User: The target is a DUF424 family protein from the DPANN group.

Target sequence: MLIVKEHIFEQTKTILAIVDEELLGKKIVEGNKILDLKSQFYKGKKMNELAILDKIRFSAQINAVGKKTISLLRKNKFIETTKTIGSVPYAQIILIRD

Starting nanobody, numbered sequentially along the chain: QVQLQESGGGLVQAGGSLRLSCAASGSIRRIDVLDWDRQAPGKQRELVATIDNEEDALYADSVKGRFTISRDNAKNTVYLQMNSLKPEDTAVYYCNAYRRLPSGRTRFYWGQGTQVTVSS

All structures and binding effects here are computed, not measured.

Estimate whether R100W improves, impairs or maintains binding.

Advisor: It is predicted to impair binding greatly. The binder's Arg100, in CDR3, lies against target Phe78, Ile79 and Glu80, forming a salt bridge with the last. Tryptophan is bulky and uncharged, so it cannot keep that bridge, and no reliable bound structure emerges.

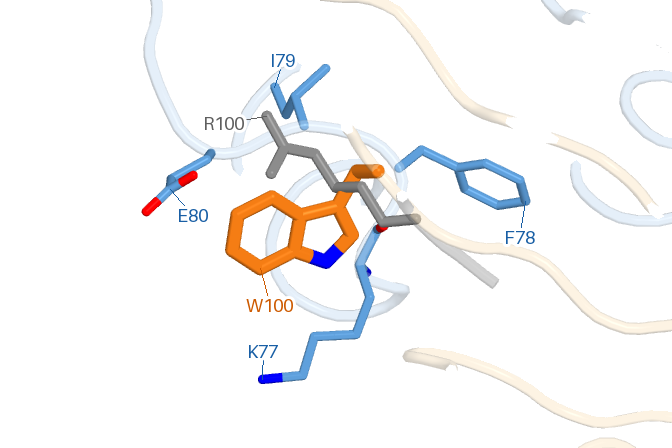
R100W beside target Lys77, Phe78, Ile79 and Glu80, with the old side chain gray, the new one orange and target residues blue. In every panel, a dashed line is a polar contact in that particular model; the text follows the consensus of the predictions, so the two can differ.

User: Predict the outcome of N96K on complex formation.

Advisor: Complex formation is predicted to be strongly disfavoured. The binder's Asn96 only grazes target Arg57. Lysine would bring a second positive charge close by, so repulsion is plausible, though the complex is too uncertain to show it.

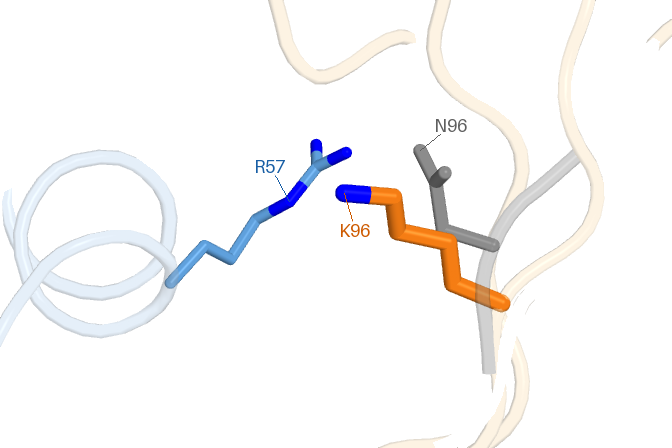
N96K near target Arg57.

User: If L58V+R100I went into the binder, would the complex be more or less stable?

Advisor: Much less stable, by prediction. Valine shortens the CDR2 side chain resting on target Glu49, and isoleucine removes the charge paired with target Glu80. With no dependable pose, their effects cannot be separated. The starting design remains the reference.

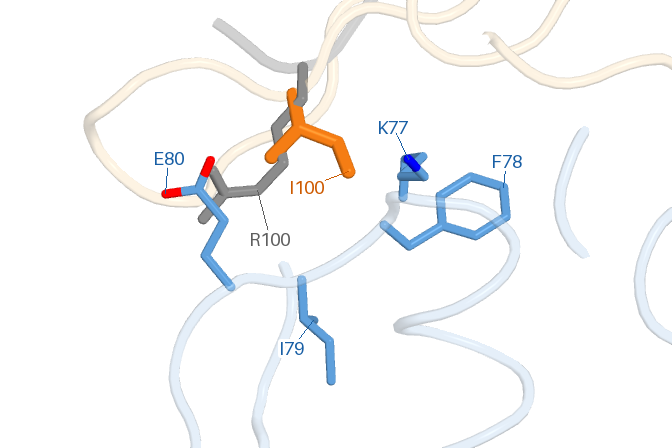
R100I beside target Lys77, Phe78, Ile79 and Glu80.

User: Does N53D+T106V improve, impair or maintain binding?

Advisor: A large improvement is predicted, and this design becomes the reference. In CDR2, Asn53 hardly reaches target Lys77, whereas Asp53 forms a salt bridge with it. In CDR3, Val106 keeps threonine's contacts with target Phe78 and Leu95 and its backbone hydrogen bond to Ile96, adding another to Ile94. Valine suits greasy neighbours and strand-like pairing, but either replacement could drive the gain.

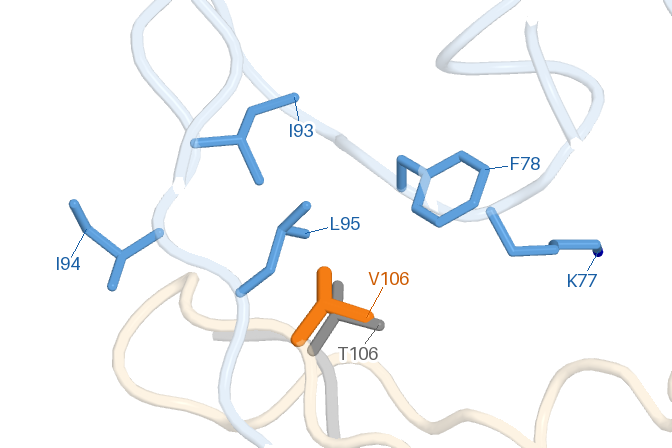
T106V among target Lys77, Phe78, Ile93, Ile94 and Leu95.

User: What would E54D+G104L do to complex formation?

Advisor: It is predicted to be favoured, so both replacements join the reference. The binder's Asp54 keeps glutamate's salt bridge to target Lys77 with a shorter side chain. Gly104 only brushes target Ile93, while Leu104 rests against Ile79 and hydrogen-bonds to Ile94, backbone to backbone. The binder's Arg100 also gains a hydrogen bond to the Lys77 backbone. Added hydrophobic contact may help, though neither replacement is tested alone.

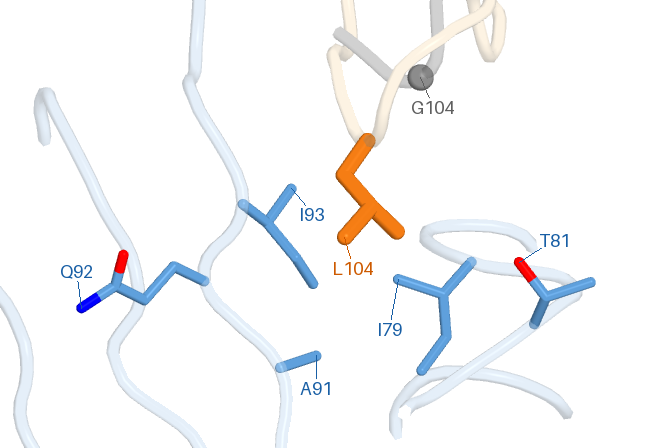
G104L near target Ile79, Thr81, Ala91, Gln92 and Ile93.

User: With Y98N, is the complex more or less stable?

Advisor: The prediction is far less stable. Tyr98, in CDR3, sets its ring against target Phe78 and hydrogen-bonds to the backbone of target Asn76. Asparagine is polar but apparently too short, losing the bond and scarcely reaching Phe78.

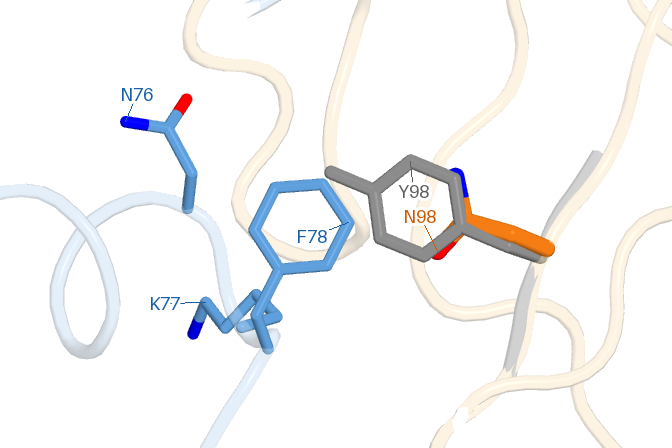
Y98N beside target Asn76, Lys77 and Phe78.

User: Estimate how L104I+Y109N affects binding.

Advisor: Binding is predicted to suffer badly. The binder's Ile104 retains the backbone bond to target Ile94 but contacts Ile93 instead of Ile79. Neither tyrosine nor asparagine at binder position 109 touches the target consistently. The shifted packing or an indirect effect on CDR3 shape could be responsible; the contacts do not settle it.

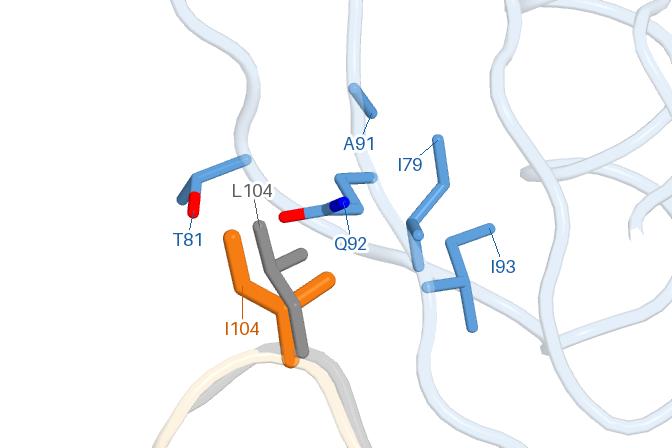
L104I near target Ile79, Thr81, Ala91, Gln92 and Ile93.

User: Predict the effect of Y98V on complex formation.

Advisor: It is expected to be heavily disfavoured. Valine loses tyrosine's bond to target Asn76 and makes only glancing contact with Phe78, while the binder's Arg100 stops packing against target Lys77. Hydrophobicity without reach seems insufficient here.

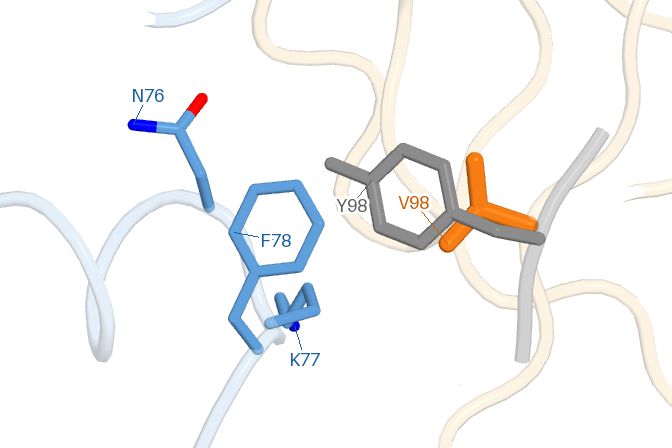
Y98V beside target Asn76, Lys77 and Phe78.

User: Would D53F+D54K make the complex more or less stable?

Advisor: Less stable, as modelled. Both CDR2 aspartates form salt bridges with target Lys77, and neither phenylalanine nor lysine keeps any lasting target contact. The binder's Asp52 also loses touch with Lys77, which suggests that this loop relies on negative charge to engage it.

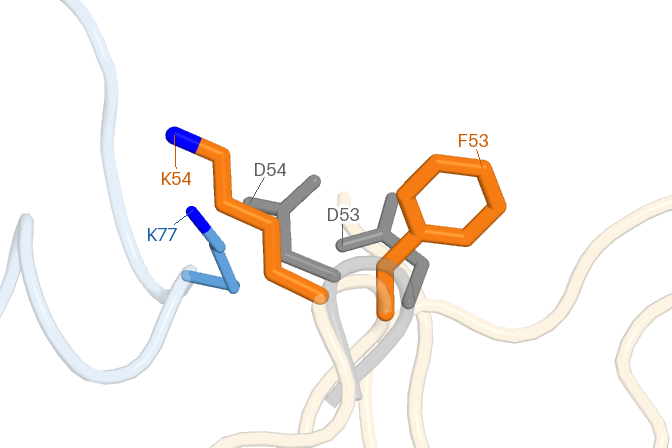
D53F+D54K near target Lys77.

User: Is R100L+F108W likely to improve, impair or maintain binding?

Advisor: It is predicted to impair binding severely. The binder's Leu100 still lies against target Phe78, Ile79 and Glu80, but lacks arginine's salt bridge and its bond to the Lys77 backbone. Trp108 preserves phenylalanine's contacts with target Arg57, Leu95, Ile96 and Arg97, and adds Phe78. The lost polar interactions are the likelier cause, although the larger ring may contribute.

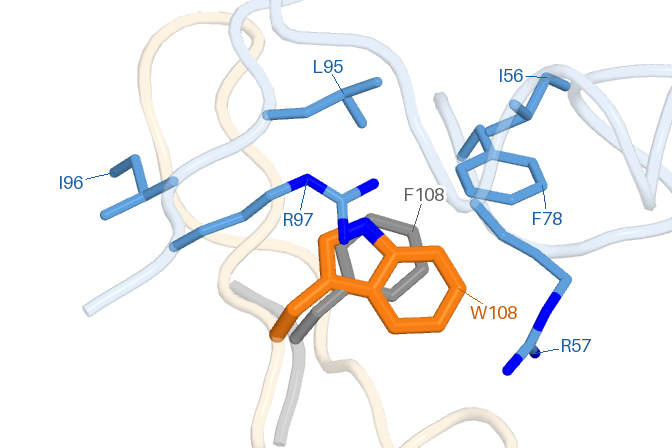
F108W among target Ile56, Arg57, Phe78, Leu95, Ile96 and Arg97.

User: How would Y59H+R107G affect complex formation?

Advisor: It is predicted to be markedly disfavoured. Binder position 59 just skims target Leu50 as either tyrosine or histidine. The clearer change is in CDR3, where Arg107 forms a salt bridge with target Asp98 and glycine merely grazes Ile96. Losing that bridge and loosening the backbone could both cost, though histidine's share is unknown.

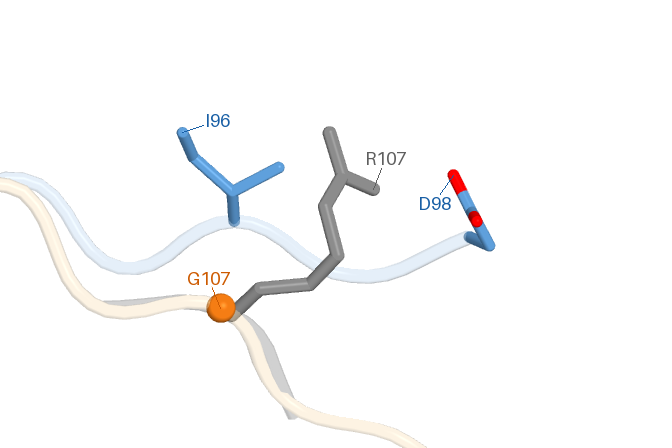
R107G beside target Ile96 and Asp98.

User: If D52T went in, would the complex be more or less stable?

Advisor: More stable, by prediction, and it is carried into the reference. Aspartate and threonine at this CDR2 position both lean on target Lys77. The binder's Leu47 trades a backbone hydrogen bond to target Asp54 for packing against it. These contacts do not clearly explain the gain; perhaps a neutral residue eases charge crowding beside the binder's Asp53 and Asp54.

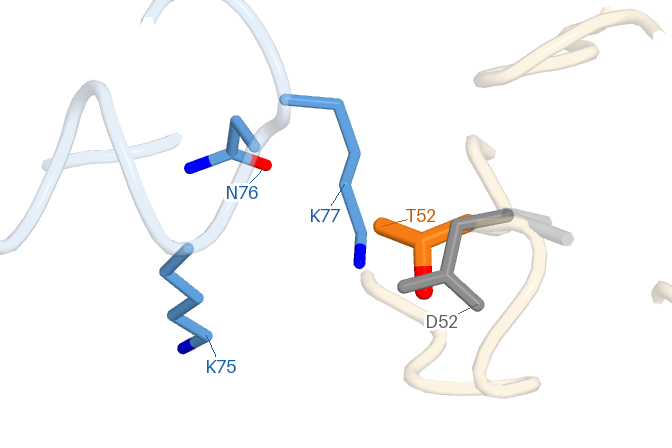
D52T near target Lys75, Asn76 and Lys77.

User: Estimate whether D35N+L104P improves, impairs or maintains binding.

Advisor: It likely impairs binding, according to the prediction. Asp35, in CDR1, forms a salt bridge with target Arg57, which neutral asparagine hardly contacts, although the binder's Asn96 picks up a hydrogen bond there. Pro104 keeps the backbone bond to target Ile94 and packs against it, but gives up Ile79. Either loss could matter.

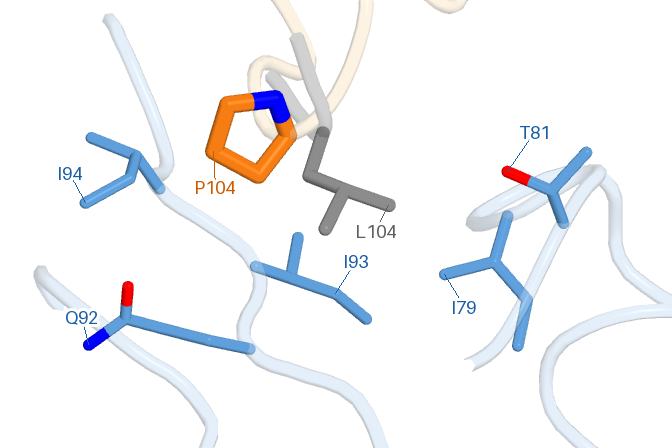
L104P near target Ile79, Thr81, Gln92, Ile93 and Ile94.

User: Predict the outcome of Y98D on complex formation.

Advisor: The prediction strongly disfavours it. Tyrosine's contacts with target Asn76 and Phe78 vanish, and aspartate finds no steady partner, even with target Lys77 nearby. A short, charged side chain appears poorly suited to covering Phe78.

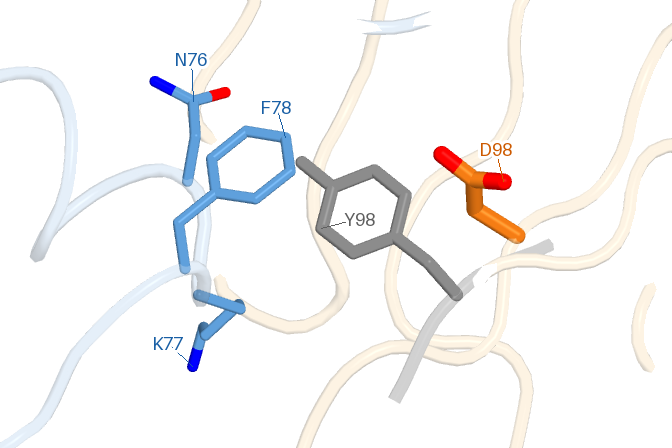
Y98D beside target Asn76, Lys77 and Phe78.

User: Would the complex be more or less stable with Y98F+L104G?

Advisor: It is computed to be much less stable. The binder's Phe98 contacts target Lys77 and Phe78 but has no hydroxyl to bond to Asn76. Gly104 loses both the Ile79 contact and the Ile94 backbone bond, and the binder's Arg100 no longer packs against Lys77 or Phe78. Because both positions change, the hydroxyl's own value remains unknown.

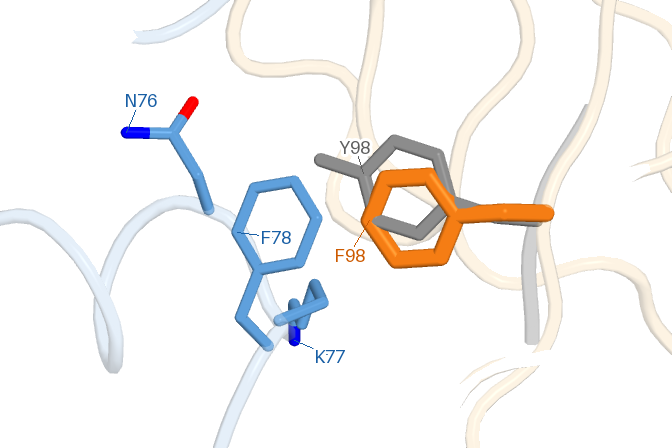
Y98F beside target Asn76, Lys77 and Phe78.

User: Does R100H+R107V improve, impair or maintain binding?

Advisor: It is predicted to impair binding. The binder's His100 hydrogen-bonds to target Glu80 but loses the salt bridge and the contacts with Lys77, Phe78 and Ile79. Val107 touches target Ile96 and Asp98 without arginine's charge pairing. Binder Phe108 and Tyr109 gain contacts with Asp98, apparently too little to compensate.

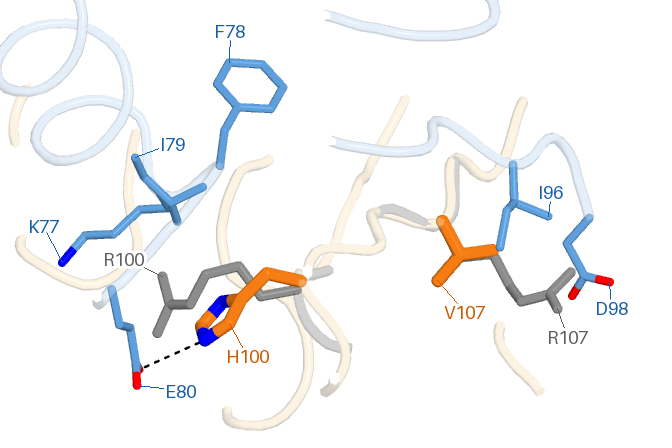
R100H+R107V with target Lys77, Phe78, Ile79, Glu80, Ile96 and Asp98.

User: Which design is best overall, and what does this target want?

Advisor: The best carries D52T+N53D+E54D+G104L+T106V. Its modelled interface is confident, and it is predicted to bind far better than the starting design.

Final sequence: QVQLQESGGGLVQAGGSLRLSCAASGSIRRIDVLDWDRQAPGKQRELVATITDDEDALYADSVKGRFTISRDNAKNTVYLQMNSLKPEDTAVYYCNAYRRLPSLRVRFYWGQGTQVTVSS

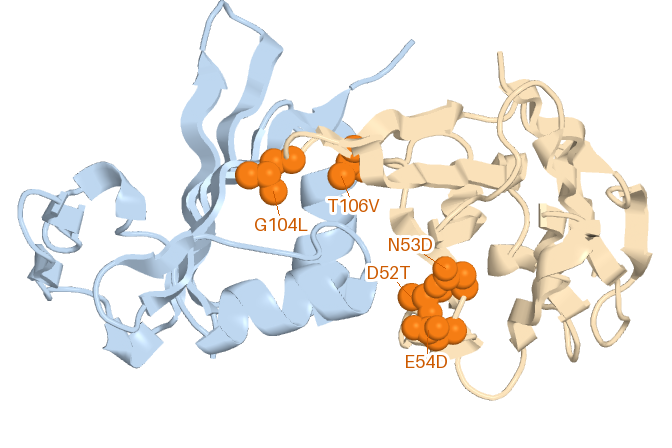
The whole final complex, with the target pale blue, the binder pale orange and side chains that differ from the start as orange spheres.

The predictions favour a CDR3 that pairs backbone to backbone with target Ile94 and Ile96, while Leu104, Val106 and Phe108 cover the hydrophobic Ile79, Phe78 and Leu95. Binder position 98 does best as tyrosine, reaching both target Phe78 and the Asn76 backbone. In the framework, Leu47 and Trp110 rest on the target helix bearing Arg57, though neither is varied.

Around this core, the predictions favour complementary charges: binder Arg100 and Arg107 for target Glu80 and Asp98, binder Asp35 and Asp37 for target Arg57, and binder Asp53 and Asp54 for target Lys77, with neutral Thr52 alongside. They argue against smaller side chains at binder position 98, lysine near target Arg57, and giving up salt bridges or the Ile79 contact. The evidence is clearest for Thr52, Asn96, Tyr98 and Arg100, the binder positions changed on their own.